The binder covers a surface of the large ribosomal subunit protein uL23, from the Parcubacteria group, where a short helix lies beside several strands and their loops. Hydrophobic side chains occupy the middle of this surface, and charged ones, mostly basic, surround them.

Target sequence: MAQIAHNIKRSSQMLIKPHITERASILSEKGAYVFVASERATKRDIAHAVKELYNVTPVKVNVISVPSKRRIGRRGIRGVRPGFKKAIIFLKPGEKIDLG

The starting design is an 86-residue helical minibinder: SEDEEDELRLYFEAFVSLLDHYIDYYAGGSPRIKRLLRKLMRIKEEIRRALNRLAREGFRDRIVRRIRRLIREADEILKEIEREAQ

Here is the predicted structure of the unmutated complex.
């Protein structure tokens, strides 16, 4: 049971959070929604997560990869900002998701 | 700032994707809709060329203003497509 539940929810864990900004709200008026997603997420993972979380099936999913960034932290210690993806979800024109 | 530039880049790329979505979704429409889609395709190409320049040359104000103007023009066409499809 735990292994099955883990596998079933794996795709939804690839979608981290909605990207809510003033400009994203303009896109949502036209049926386009922006999310922050895991660097490892595929278009299929994201579409599946959206269906699970919001009960809609996207017509199209586009992904923008943001690569990891090397940085030097305090006291010169080297670190890495992990990479991530921004996903753009398209619904039928006029169809909406209520993000809050 | 870097955060503002990242947000603008995201918005511009997302808007281009929105144009692609409209073009695909309405591709089988009336002759009037097809004419509107051709205008969108031209504007999309202009935005893509300007985005390539931003990537090469950085966030120059003149390029950003051009993209914003093109987006406003495209948005009017999107509204017209929506009215025509109703």
């Amino acid at each position: 049971m735990a292994q099955i539940a883990h596998n079933i929810k794996r795709s939804s864990q690839m979608l981290i959070k909605p990207h809510i900004t003033e400009r994203a709200s303009i896109l949502s008026e036209k049926g386009a929604y922006v999310f922050v997603a895991s660097e490892r997420a595929t278009k299929r993972d994201i579409a599946h997560a959206v269906k699970e979380l919001y009960n809609v099936t996207p017509v199209k999913v586009n992904v923008i990869s943001v690569p990891s960034k090397r940085r030097i932290g305090r006291r010169g210690i080297r670190g890495v900002r992990p990479g991530f993806k921004k996903a753009i979800i398209f619904l039928k024109p006029g169809e909406k998701i209520d993000l809050g | 700032s870097e955060d503002e530039e990242d947000e603008l880049r995201l918005y511009f790329e997302a808007f281009v994707s929105l144009l692609d979505h409209y073009i695909d979704y309405y591709a089988g429409g009336s002759p009037r809709i097809k004419r509107l889609l051709r205008k969108l395709m031209r504007i999309k190409e202009e935005i893509r060329r300007a985005l390539n320049r931003l990537a090469r040359e950085g966030f120059r104000d003149r390029i950003v203003r051009r993209i914003r103007r093109l987006i406003r023009e495209a948005d009017e066409i999107l509204k017209e497509i929506e009215r025509e499809a109703q």

Its first helix runs across the target's strands and alongside target R23, L27 and K30, while its third helix approaches the target helix. All structures and effects on binding described here are computed estimates that no experiment has tested. Each variant is built from and compared with the reference, the best design up to that point, and substituted positions always belong to the binder.

The first variant combines Y to A at position 25 with R to K at position 68, and is predicted to leave binding about the same. Alanine gives up tyrosine's contact with target P93, while lysine keeps a positive charge near target R23. The pair is tolerated but not kept.

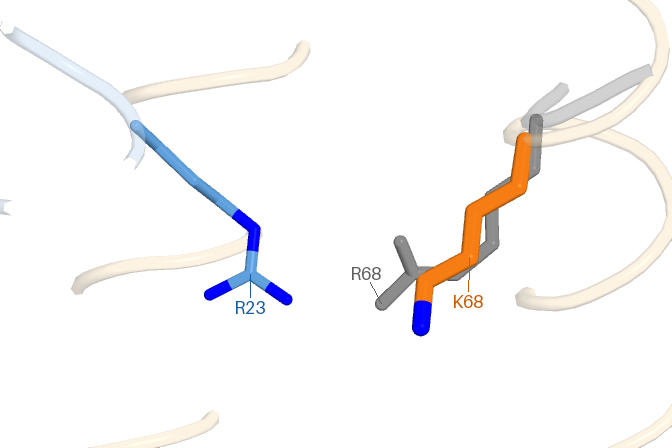
R to K at position 68 beside target R23, with the old side chain gray, the new one orange and target residues blue. Only one of the repeated predictions is pictured each time, with dashes for its possible hydrogen bonds; a bond that most other predictions lack is treated as absent in the text.

Y to H at position 11, Y to A at position 26 and R to Y at position 68 are together predicted to impair binding. The reference's Y11 rests against target R23 and L27, and its Y26 against target P93. The variant yields no reliable complex, so the loss cannot be traced to particular contacts.

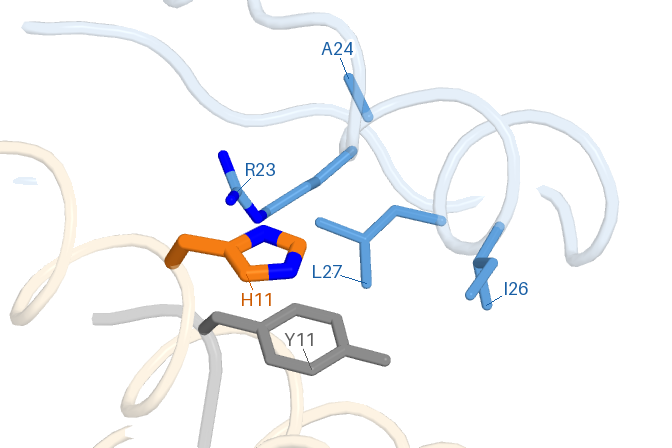
Y to H at position 11, with target R23, I26 and L27.

With L to A at position 8 and E to D at position 82, predicted binding hardly changes. Alanine no longer reaches target R23, while aspartate forms a salt bridge with target K30, which glutamate only grazed. These effects may cancel or may both be small. The starting design remains the reference.

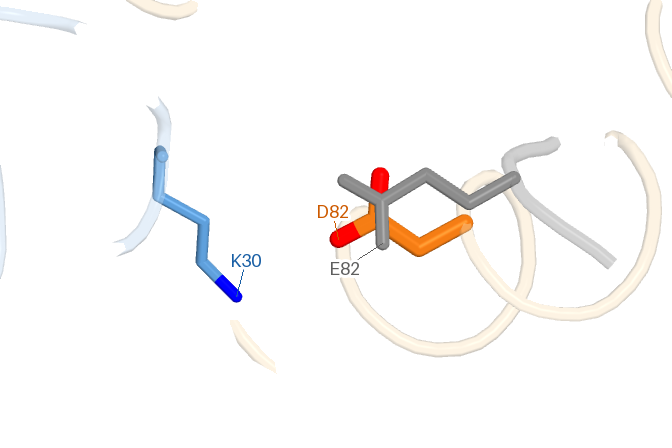
E to D at position 82, with target K30.

Y to F at position 11 is predicted to improve binding. Both rings lie against target R23 and L27, and binder Y22 now also meets target K30. As only a hydroxyl is removed, the likely explanation is that this site, lined by leucine and presumably the hydrocarbon stem of arginine, prefers a nonpolar ring. This variant becomes the reference.

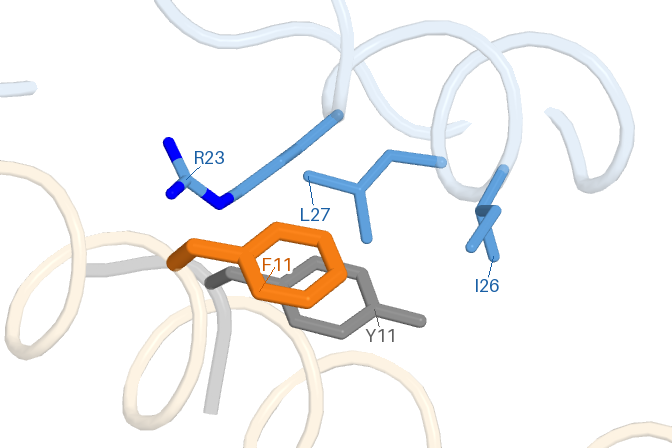
Y to F at position 11, with target R23, I26 and L27.

K to Q at position 79 has little predicted effect and is not adopted. Either side chain only brushes target K30, which may be why removing the positive charge matters so little.

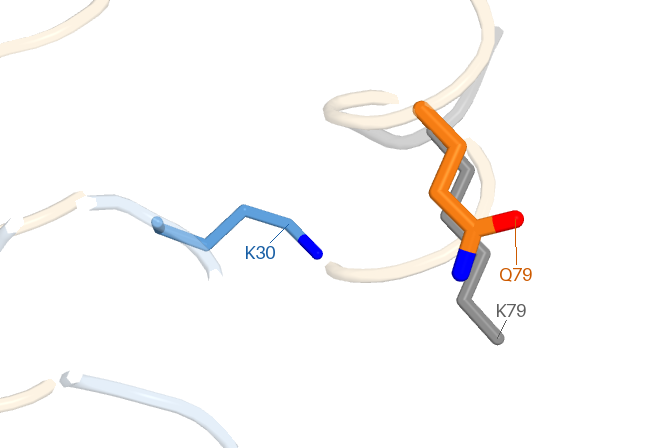
K to Q at position 79, with target K30.

Pairing F to W at position 11 with F to E at position 15 is predicted to impair binding. Tryptophan retains the contacts with target R23 and L27. Glutamate trades phenylalanine's contact with target I26 for one with L27 and a salt bridge to K30, while binder D24 loses its salt bridge to target K60. The larger ring may fit less well, or a carboxylate may be costly beside hydrophobic residues.

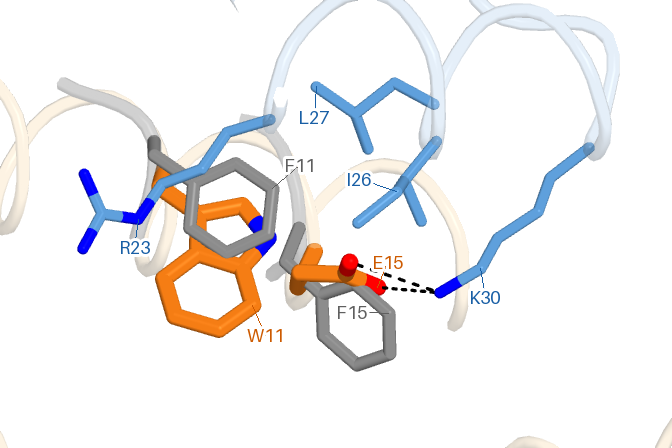
F to W at position 11 and F to E at position 15, with target R23, I26, L27 and K30.

E to Y at position 2 leaves predicted binding essentially unchanged and is not kept. A salt bridge to target K69 gives way to a glancing contact, suggesting that this ion pair at the helix tip contributes little.

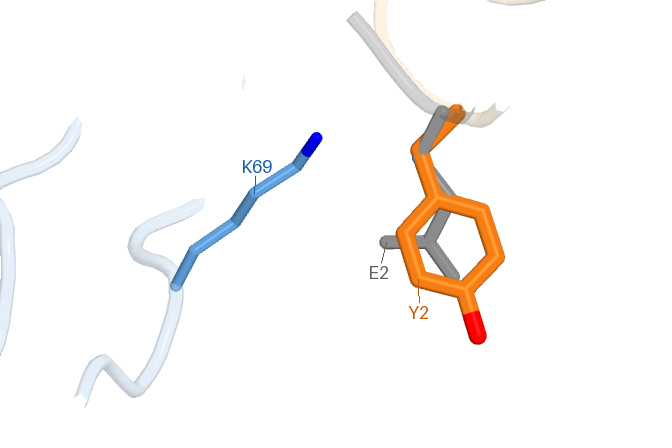
E to Y at position 2, with target K69.

A variant with L to D at position 8, D to E at position 20 and Y to T at position 26 is predicted to impair binding. Aspartate replaces nonpolar contact with target R23 by a salt bridge, but the other new residues lose their light contacts with target K60 and P93. Binder Y22 also parts from target K30, and binder D24 from target K60. The new ion pair apparently does not repay these losses.

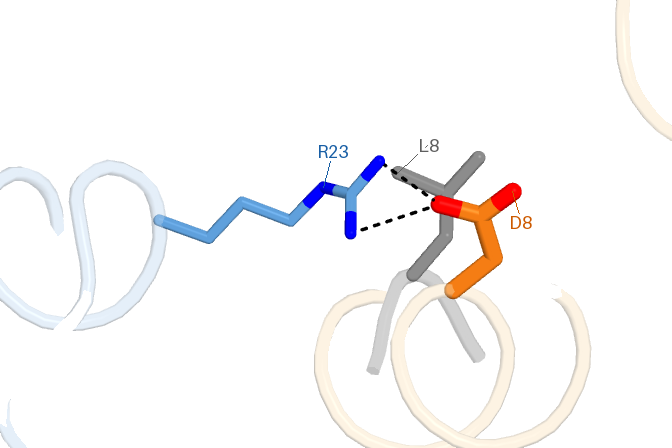
L to D at position 8, with target R23.

L to Y at position 18 together with Y to E at position 22 is predicted to impair binding severely. In the reference, L18 sits among target L27, K30 and F90, and Y22 leans on K30. The variant has no dependable bound arrangement, so crowding at 18 and loss of the ring at 22 are only possible causes.

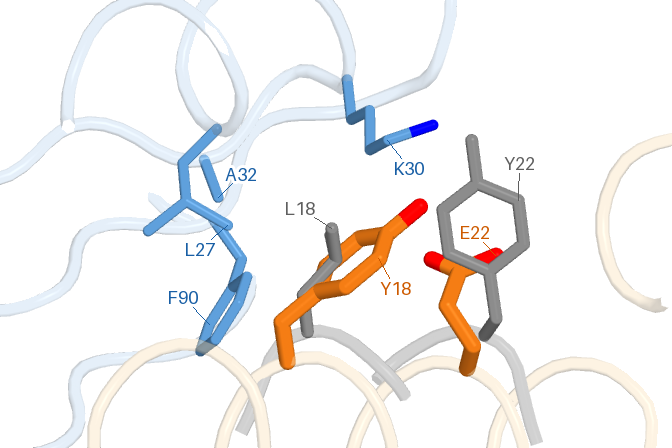
L to Y at position 18 and Y to E at position 22, with target L27, K30, A32 and F90.

L to Y at position 18, now with K to Q at position 79 and E to W at position 82, is again predicted to impair binding severely. No credible complex emerges here either. The shared substitution suggests that leucine's niche cannot take a bulky, polar-tipped ring, although tryptophan near target K30 could also contribute.

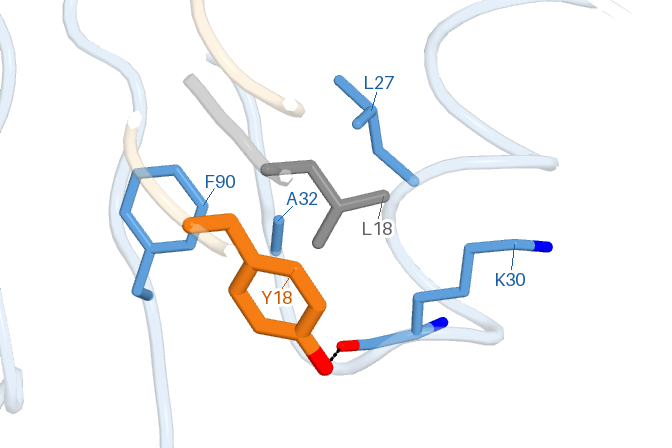
L to Y at position 18, with target L27, K30, A32 and F90.

H to L at position 21 and Y to L at position 25 are jointly predicted to impair binding. L21 still touches target F90, but L25 falls away from target P93. Since an earlier variant tolerated losing that contact, histidine's flat, polar ring may be the greater loss, though the contacts do not establish this.

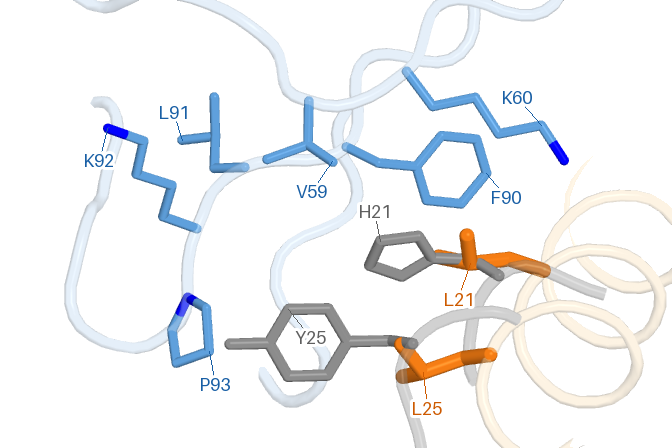
H to L at position 21 and Y to L at position 25, with target V59, K60, F90 and P93.

Combining L to F at position 10 with D to R at position 75 is predicted to improve binding greatly. Where leucine met target H19 and K86, phenylalanine spreads over V34, I64, K86 and I88, a largely hydrophobic patch on the strands. Arginine gives up aspartate's salt bridge to target K30, lies along I26 and pairs with E29. Binder F11 also gains target I26, and binder E82 bridges to K30. Either substitution could drive the gain, and both enter the reference.

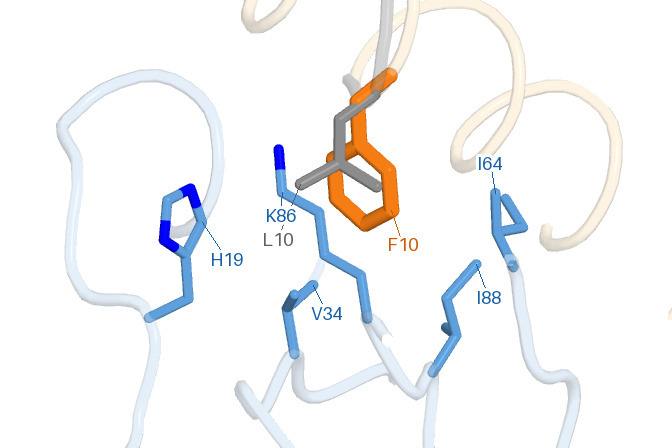
L to F at position 10, with target H19, V34, I64, K86 and I88.

F to L at position 11 with F to M at position 15 is predicted to impair binding. Leucine touches target R23 and A24 but loses I26 and L27, and binder L8 parts from R23. Methionine's closer contact with target I26 seems not to compensate.

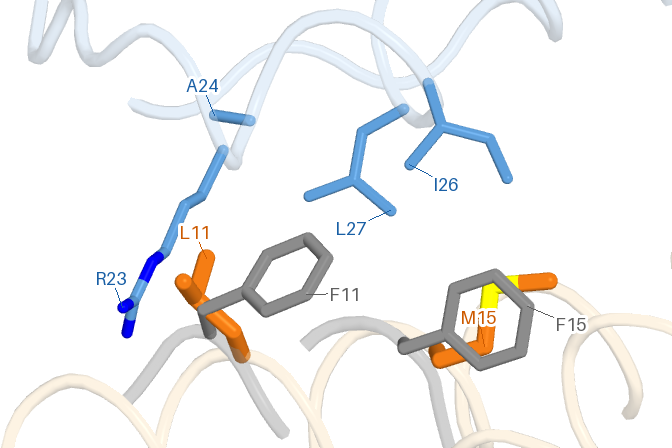
F to L at position 11 and F to M at position 15, with target R23, A24, I26 and L27.

Y to V at position 26 and K to W at position 79 are predicted to impair binding sharply. Valine does not reach target P93 as tyrosine did, tryptophan merely skims target K30, and binder Y22 loses its hold on that lysine. Weaker packing at this end of the helix is plausible, but hardly explains so large an effect.

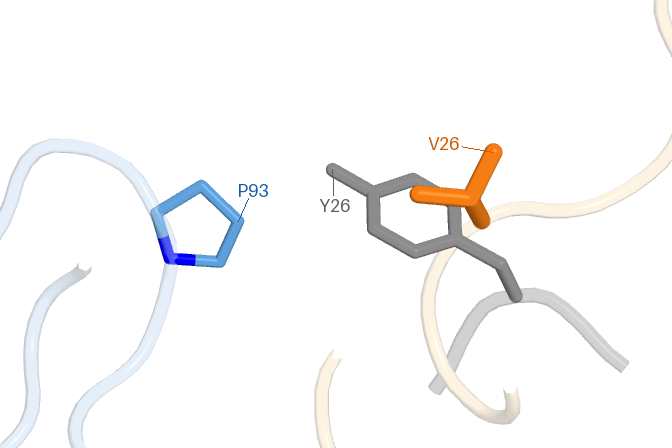
Y to V at position 26, with target P93.

For Y to R at position 22 with R to F at position 75, the prediction is greatly impaired binding. R22 hydrogen-bonds to the backbone of target K30 and touches P93, while F75 meets target I26 and K30 but cannot pair with E29. Binder S17, L18 and H21 lose interactions with target F90, L27 and L91, respectively, suggesting that the first helix sits less snugly.

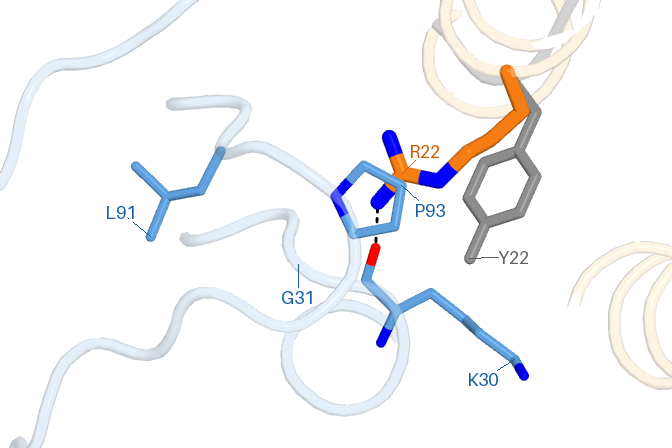
Y to R at position 22, with target K30, G31, L91 and P93.

On its own, F to A at position 11 is predicted to impair binding severely. The methyl group still touches target R23 but leaves I26 and L27 uncovered. This points to the ring's hydrophobic contact with the target helix as a mainstay of the interface.

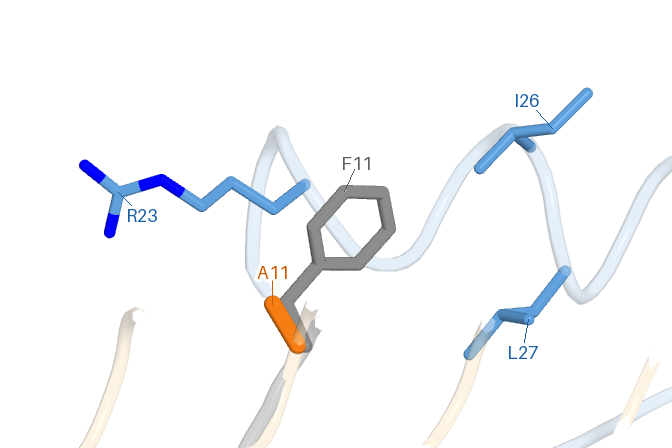
F to A at position 11, with target R23, I26 and L27.

R to Y at position 68, K to Q at position 79 and E to L at position 82 are together predicted to improve binding. Tyrosine removes a positive charge near target R23, glutamine hydrogen-bonds to target K30, and leucine exchanges the K30 salt bridge for contact with target P93. Binder Y22 and Y25 gain interactions with the target's K30 backbone and K92, respectively, while binder E7 loses its hydrogen bond to target H19. Less repulsion and better packing may both help, and all three substitutions are kept.

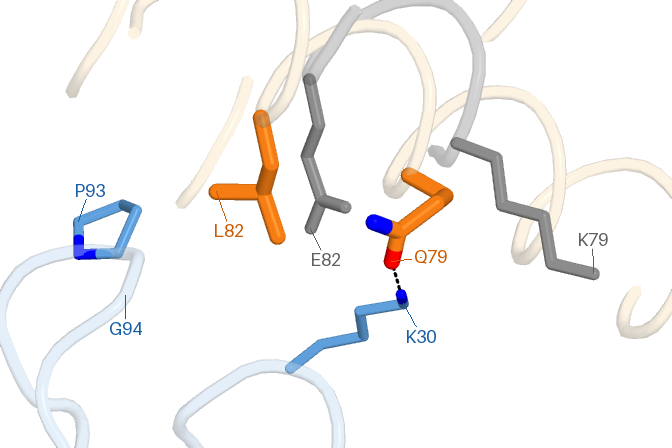
E to L at position 82 and K to Q at position 79, with target K30, P93 and G94.

This last variant is the best overall, carrying F10, F11, Y68, R75, Q79 and L82. Its interface is modelled with confidence, and it is predicted to bind far better than the starting design.

Final sequence: SEDEEDELRFFFEAFVSLLDHYIDYYAGGSPRIKRLLRKLMRIKEEIRRALNRLAREGFRDRIVRRIYRLIREAREILQEILREAQ

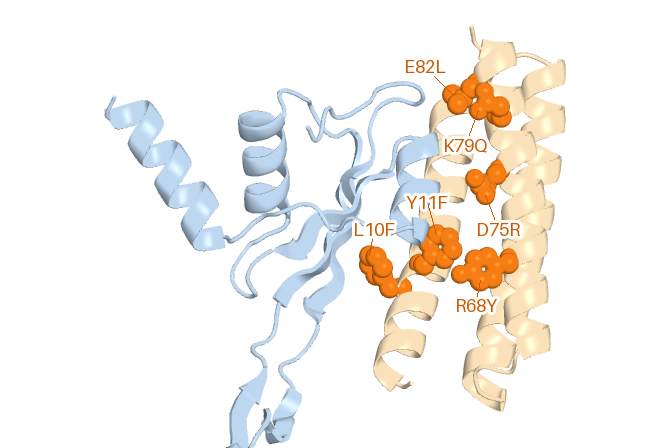
The final complex, with the target pale blue, the binder pale orange and side chains that differ from the start as orange spheres.

The predictions favor a hydrophobic face on the binder's first helix. The firmest preference is phenylalanine at position 11, against target R23, I26 and L27. Combined substitutions also support phenylalanine at 10 over target V34, I64 and I88, leucine at 18 between L27 and F90, histidine at 21 beside F90, and tyrosines at 22 and 26 near K30 and P93. On the third helix, the favored set is arginine at 75 for target I26 and E29, a neutral residue at 68 near R23, glutamine at 79 for K30 and leucine at 82 for P93.

The predictions argue against shrinking position 11 and, less directly, against enlarging position 18 or removing the rings at 15, 22 and 26. Although the target is rich in basic residues, variants that introduce acidic side chains opposite them bring no predicted gain, and nonpolar contact appears the better foundation.